How can a small helical protein grip a surface where greasy side chains lie among positive charges and exposed backbone? It has to cover the nonpolar patches without leaving polar groups short of partners. That is the problem posed by this site on the abortive phage infection protein from the Terrabacteria group.

Target sequence: MLEDEAYVLSQRCPKGVISHDDALYYYGLVDREPFVHCITIYSGYNPSALTNSGYKVYTVKKELLDLGKTTITNQFGHEIPMYDLERTICDLVRSGRNLEIQDFNMAIKTYLQRSDKDLNCLMVYAKAFRIEKIIRQYMEVLL

Starting binder: SRVQRMIEAVQERLLYLIYAFNFAEDDMEAGNEERIDGLTPRERRRRARAKIAILSRERAELRELRRRLAQ

This is the structural model for those sequences.
């Protein structure tokens, strides 16, 4: 029986947003399905129960929690709160040291080649994350 | 073409250096003094920044050459 572990996580933590490796995979920016499911929560909450259950938990300030939040329908037909494509790029750049550099760079290249990319939206999010300079560096090299 | 392959090679090196530069900056902000290949985060940042400047000029020159050859 196939299990929808990302949906289980989202139901267990309804105020969180499925993020990072799960979102990268959902948007086709990485090829490998995540071994560890990722969720972003408000930094004022205690992550211990989730980390003790084996989840990767990211925390952000209140102002960043809902930035780029949307709902996706996954391969099992479940609706899951997840970040949009441009927020996922900002999360990658800000927190993606876990990926090997080749996968990190391929994710950026793949995003910038997409016809549905929204560079204005990306820069709005990058400003909120204070990573405008690094995003511009990637764009300058790849565009 | 040969010029296009040269541009692509420079771009790959730049992506590697941009990654190194920005994670070295993160390490400095976090107070992490871990050495990688014998270099502190400050040294990695300085080295990456210098190489980025050099390769960015080379990329610009190669792109101008490509433009001229396409005329």
């Amino acid at each position: 029986m196939l299990e929808d572990e990302a949906y289980v996580l989202s139901q267990r933590c309804p105020k969180g947003v499925i993020s990072h490796d799960d979102a990268l995979y959902y948007y086709g920016l990485v090829d490998r399905e995540p071994f560890v499911h990722c969720i972003t929560i408000y930094s004022g909450y205690n992550p211990s129960a989730l980390t003790n259950s084996g989840y990767k938990v990211y925390t952000v300030k209140k102002e960043l929690l809902d930035l780029g939040k949307t709902t996706i329908t996954n391969q099992f037909g479940h609706e899951i709160p997840m970040y949009d494509l441009e927020r996922t790029i900002c999360d990658l750049v800000r927190s993606g040291r876990n990926l090997e550099i080749q996968d990190f760079n391929m994710a950026i290249k793949t995003y910038l080649q997409r016809s549905d990319k929204d560079l204005n939206c990306l820069m709005v999010y990058a400003k909120a994350f204070r990573i405008e300079k690094i995003i511009r560096q990637y764009m300058e090299v790849l565009l | 073409s040969r010029v296009q392959r040269m541009i692509e090679a420079v771009q790959e090196r730049l992506l590697y250096l941009i990654y190194a530069f920005n994670f070295a900056e993160d390490d400095m902000e976090a107070g992490n003094e871990e050495r990688i290949d014998g270099l502190t985060p400050r040294e990695r940042r300085r080295r990456a920044r210098a190489k980025i400047a050099i390769l960015s000029r080379e990329r610009a020159e190669l792109r101008e050459l490509r433009r001229r050859l396409a005329q």

All structures and outcomes here come from computation, and none was measured in the laboratory. Each step mutates the current lead, meaning the best design so far. Mutations are always in the two-helix binder, and residues numbered above 90 belong to the target.

## Step 1: L15I

Problem: What does L15I, a swap of isomers in the first helix, do?

Solution: It ranks worse. L15 lies against target N105, K109, Y138, V141 and L142, while isoleucine trades V141 for F104. Branching next to the backbone may fit this pocket less well.

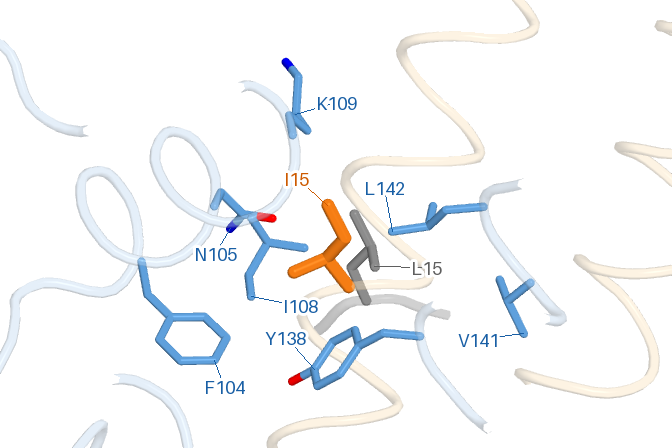
L15I near target F104, Y138 and V141, with the old side chain gray, the new one orange and the target's residues blue. Throughout, dashed lines are the polar contacts of just the one model drawn; some don't hold up in repeat predictions, and the text doesn't count them.

## Step 2: L15A

Problem: How does L15A compare with the starting leucine?

Solution: Predicted affinity decreases sharply, and the binder cannot be placed reliably. A methyl group probably leaves the pocket by target Y138 and L142 unfilled.

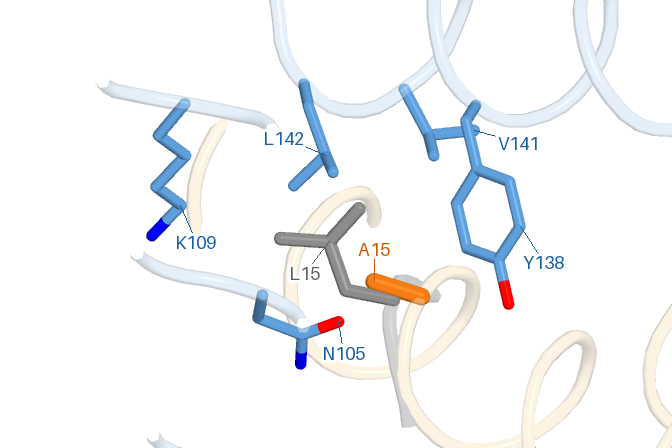
L15A beside target N105, K109, Y138, V141 and L142.

## Step 3: L14V and N22S

Problem: What follows when L14V and N22S shorten two first-helix side chains?

Solution: The variant ranks far worse, with no dependable binding geometry. L14 rests on target V141 and N22 on I134. Shorter replacements may not reach, though neither can be blamed alone.

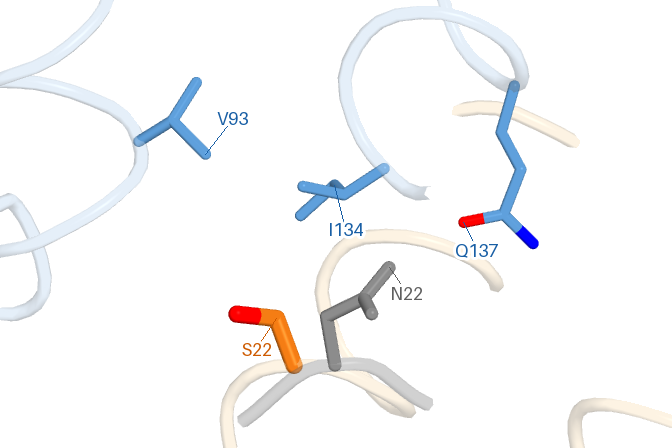
N22S, laid onto the earlier design's pose, with target V93, I134 and Q137.

## Step 4: Y19N

Problem: Y19N replaces a first-helix ring with a small amide. What happens?

Solution: It is predicted to destabilize the complex greatly, leaving the binder's position uncertain. Y19 covers target I101 and F104, which asparagine is probably too short to do.

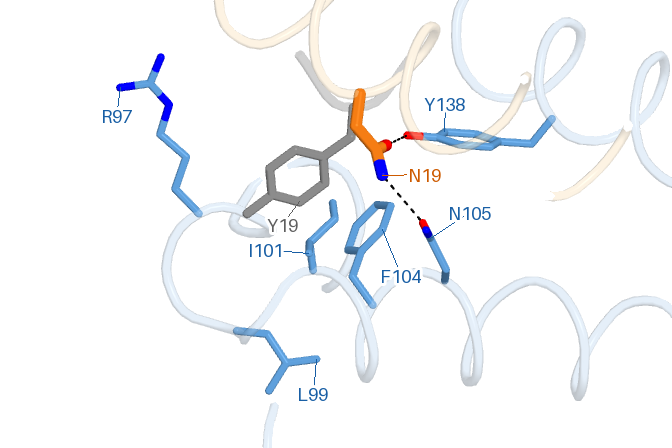
Y19N near target I101 and F104.

## Step 5: E12D and L15F

Problem: How does a shorter acid, E12D, fare alongside a larger hydrophobe, L15F?

Solution: The ranking hardly moves, so the starting design stays. D12 preserves the salt bridge to target K109, and F15 fills much the same pocket as leucine, touching F104 in place of K109.

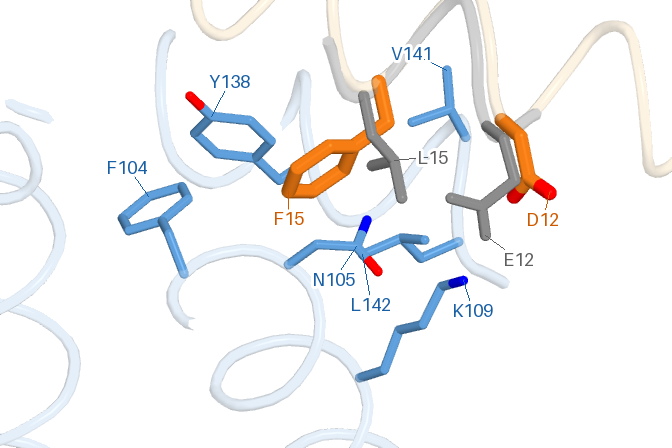
E12D and L15F with target F104, K109 and Y138.

## Step 6: Y19R

Problem: What is the effect of a long, positive side chain, Y19R?

Solution: Predicted affinity increases, and Y19R enters the current lead. Like tyrosine, arginine lies on target I101 and F104, but it also hydrogen-bonds to the loop backbone at G96 and L99. Its hydrocarbon stem and polar tip seem to suit this mixed surface.

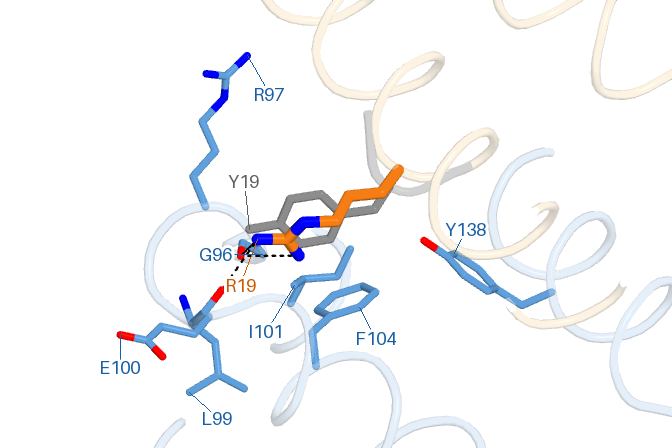
Y19R with target G96, L99, I101 and F104.

## Step 7: I18N and D27E

Problem: I18N adds polarity to the first helix while D27E lengthens an acid. What results?

Solution: The pair is predicted to bind far worse, and no trustworthy arrangement emerges. I18 packs against target Q137 and Y138, and D27 pairs with R97. Lost nonpolar packing is a plausible cause, but the longer acid could contribute.

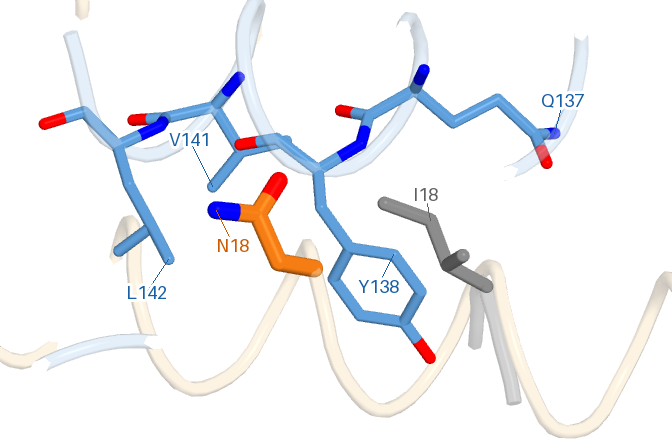
I18N, overlaid on the earlier design's pose, near target Q137 and Y138.

## Step 8: Q11E

Problem: Does turning a first-helix amide into an acid, Q11E, matter?

Solution: Yes, the modelled interface deteriorates. Both residues touch target V141, so the contacts offer no explanation. A charge may be costly beside this nonpolar patch.

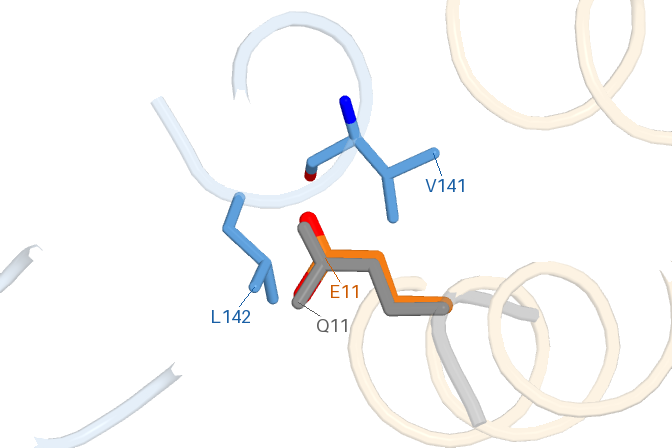
Q11E beside target V141 and L142.

## Step 9: N22F and F23Q

Problem: What if N22F and F23Q move an aromatic ring back one position?

Solution: The design ranks far worse. F22 still meets target I134 but lacks asparagine's hydrogen bond to Q137, while Q23 keeps R97 and loses G96. These modest changes do not readily account for so large a drop.

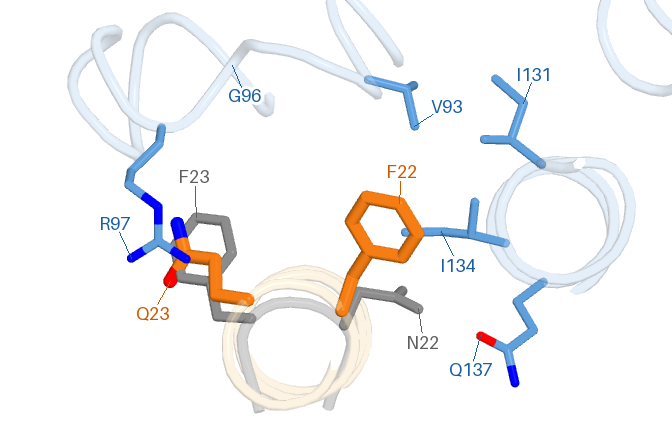
N22F and F23Q with target G96, R97, I134 and Q137.

## Step 10: R59V

Problem: How does the design respond to R59V in the second helix?

Solution: Predicted affinity is about unchanged, and R59 stays. Valine gives up arginine's packing on target V141 and its hydrogen bonds to the backbone of E140, V141 and L143. Binder Q11 and R63 form new bonds to that stretch, perhaps compensating.

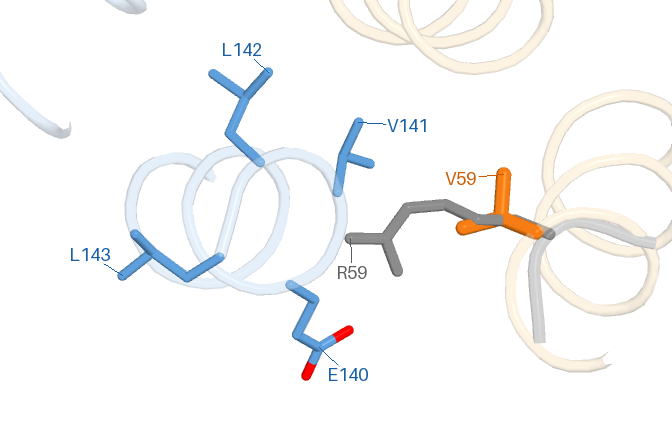
R59V near target E140, V141 and L143.

## Step 11: D26Q

Problem: D26Q puts a longer, neutral residue late in the first helix. What changes?

Solution: It is predicted to stabilize the complex and is carried forward. Aspartate only grazes target R97, whereas glutamine hydrogen-bonds to the backbone of V93 and R94. An amide can donate to carbonyl oxygens, as a carboxylate cannot, which may explain the gain.

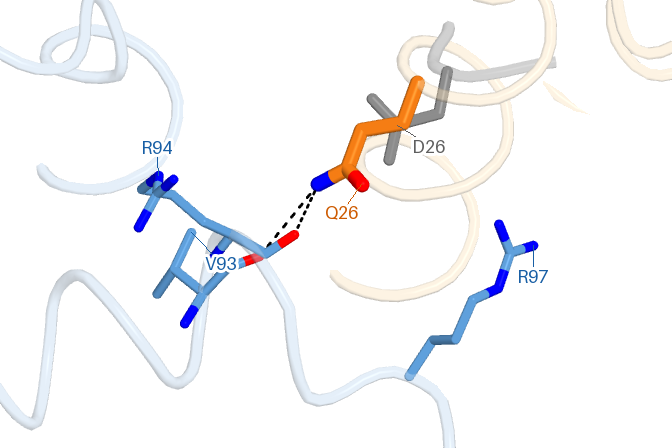
D26Q with target V93, R94 and R97.

## Step 12: F23N and R63M

Problem: What comes of F23N and R63M, one in each helix?

Solution: The variant ranks level with the current lead and is not kept. N23 retains target R97 but loses F104. R63 only brushes L143, and methionine finds no lasting partner, so little seems at stake there.

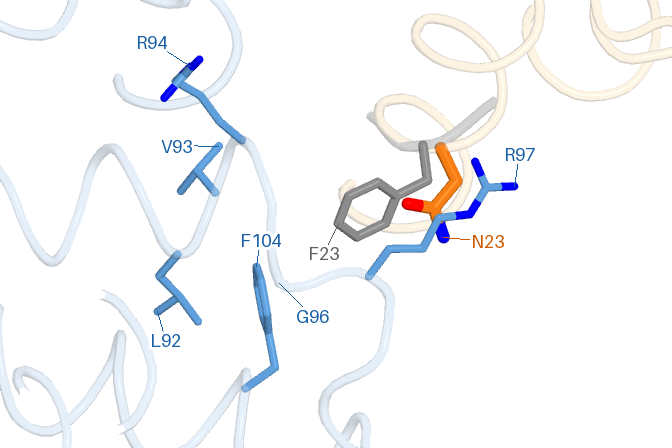
F23N near target G96, R97 and F104.

## Step 13: E12Y and L15F

Problem: How does L15F fare when its partner is E12Y?

Solution: This combination is predicted to bind worse. Y12 leans on target N105, and the salt bridge to K109 disappears, although F15 reaches I101, F104 and I108. Since L15F is tolerated alongside D12, losing the acid is the likelier cause.

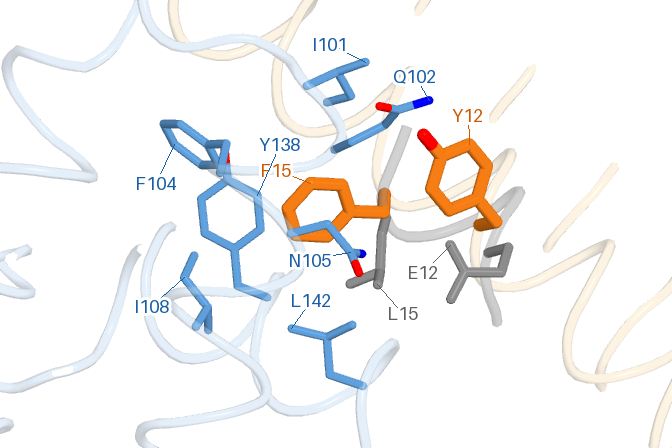
E12Y and L15F among target I101, F104, N105 and I108.

## Step 14: I18W and D27K

Problem: What do added bulk, I18W, and a reversed charge, D27K, do together?

Solution: The modelled interface deteriorates severely. W18 keeps isoleucine's contacts with target Q137 and Y138, but K27 forfeits the salt bridge to R97. Either that loss or crowding by tryptophan could be responsible.

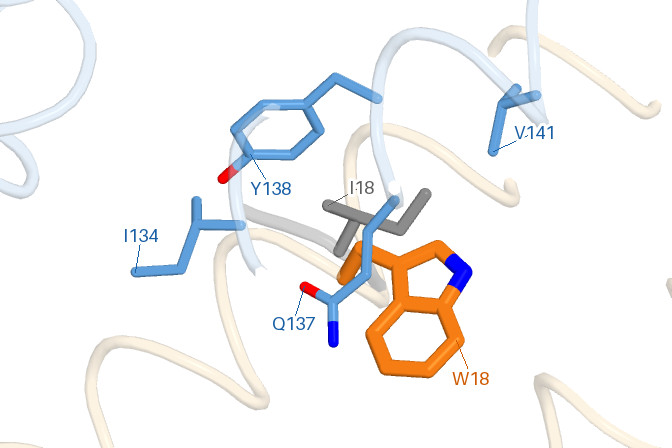
I18W against target I134, Q137, Y138 and V141.

## Step 15: R19E and R59I

Problem: Where does replacing two arginines, through R19E and R59I, leave the design?

Solution: It ranks far worse. E19 holds on to target I101 but loses F104 and the backbone bonds to R97 and L99, while I59 scarcely reaches V141. Given the tolerance of R59V, suspicion falls on glutamate, which cannot donate hydrogen bonds to the loop.

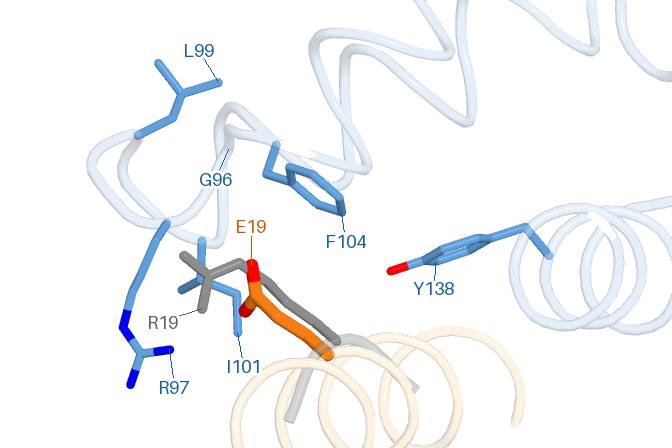
R19E with target R97, L99, I101 and F104.

## Step 16: Y16T and N22F

Problem: Y16T removes a ring from the first helix and N22F adds one. What is the balance?

Solution: Predicted affinity increases greatly, and both join the current lead. T16 keeps the contact with target I101 and adds a hydrogen bond to N105. F22 gives up a bond to the V93 backbone but nestles among R94, I131 and I134, plausibly burying more nonpolar surface. Neither earns sole credit, and step 9 suggests that the company N22F keeps matters.

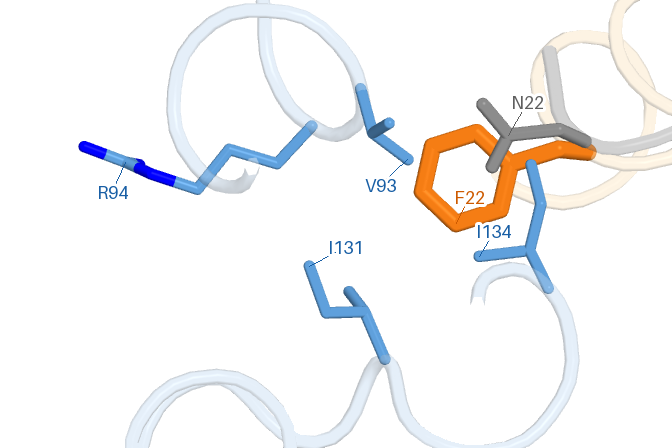
N22F among target V93, R94, I131 and I134.

## Step 17: F21R and R59L

Problem: What happens when F21R adds a charge to the first helix and R59L removes one from the second?

Solution: The design is predicted to bind better, so both are kept. F21 merely skims target K133, whereas R21 hydrogen-bonds to Q137. L59 still covers V141, and binder Q11 and R63 take over the backbone bonds to V141 and E140. The two mutations' shares cannot be separated.

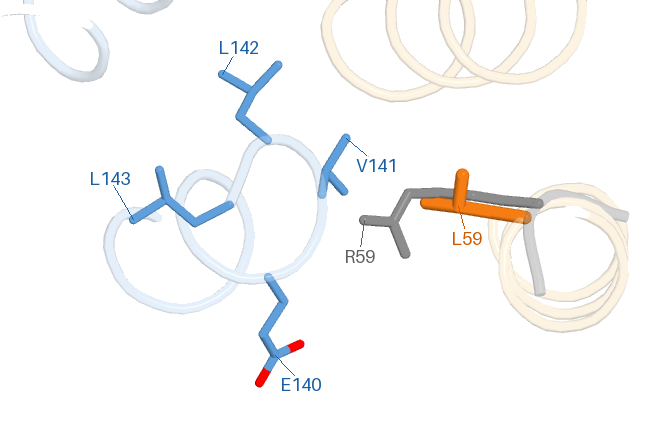
R59L beside target E140, V141, L142 and L143.

## Step 18: L15M and F23I

Problem: How do two nonpolar exchanges, L15M and F23I, turn out?

Solution: They rank about the same, and the current lead stands. M15 keeps leucine's contacts and adds target I108, while I23 retains R97 but loses G96. Binder R19 also lets go of R97, so gains and losses may cancel.

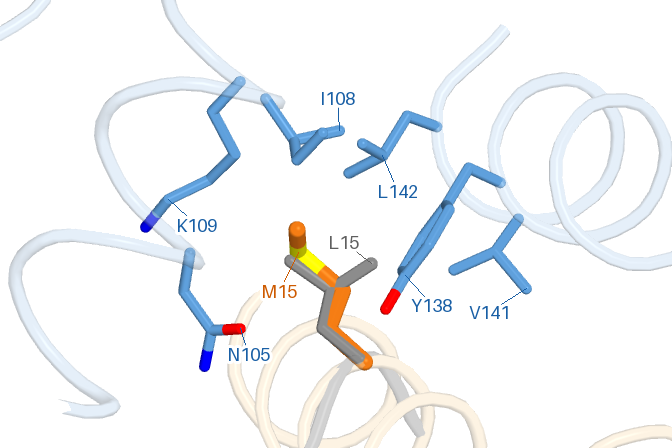
L15M with target N105, I108, K109, Y138 and L142.

## What the target wants

The best design carries Y16T, Y19R, F21R, N22F, D26Q and R59L, and is predicted to bind far better than the start.

Its sequence: SRVQRMIEAVQERLLTLIRARFFAEQDMEAGNEERIDGLTPRERRRRARAKIAILSRELAELRELRRRLAQ

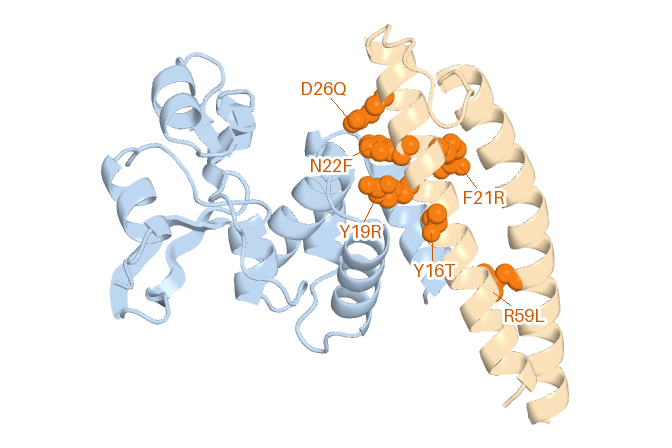
The final complex, with the target pale blue, the binder pale orange and side chains that differ from the start as orange spheres.

The predictions favor a nonpolar core along the binder's first helix: L15 by target Y138 and L142, I18 against Q137 and Y138, and F22 by I131 and I134, with L14 and the second helix's L59 covering V141. Position 15 appears to need a sizeable hydrophobe that does not branch next to the backbone. F22 is favored together with T16, which bonds to target N105.

Around this core, they favor long hydrogen-bond donors: R19 for the target's loop backbone, Q26 for the backbone at R94, and possibly R21 for Q137. Acids at binder positions 12 and 27 pair with target K109 and R97. Positions 23 and 59 are more forgiving, though not in every combination.

The predictions argue against alanine or isoleucine at 15, asparagine at 19 and glutamate at 11. Less certainly, because the mutations come in pairs, they also disfavor an acid at 19, shortening 14 and 22, combining F22 with Q23, a polar or very bulky residue at 18, and giving up either salt bridge.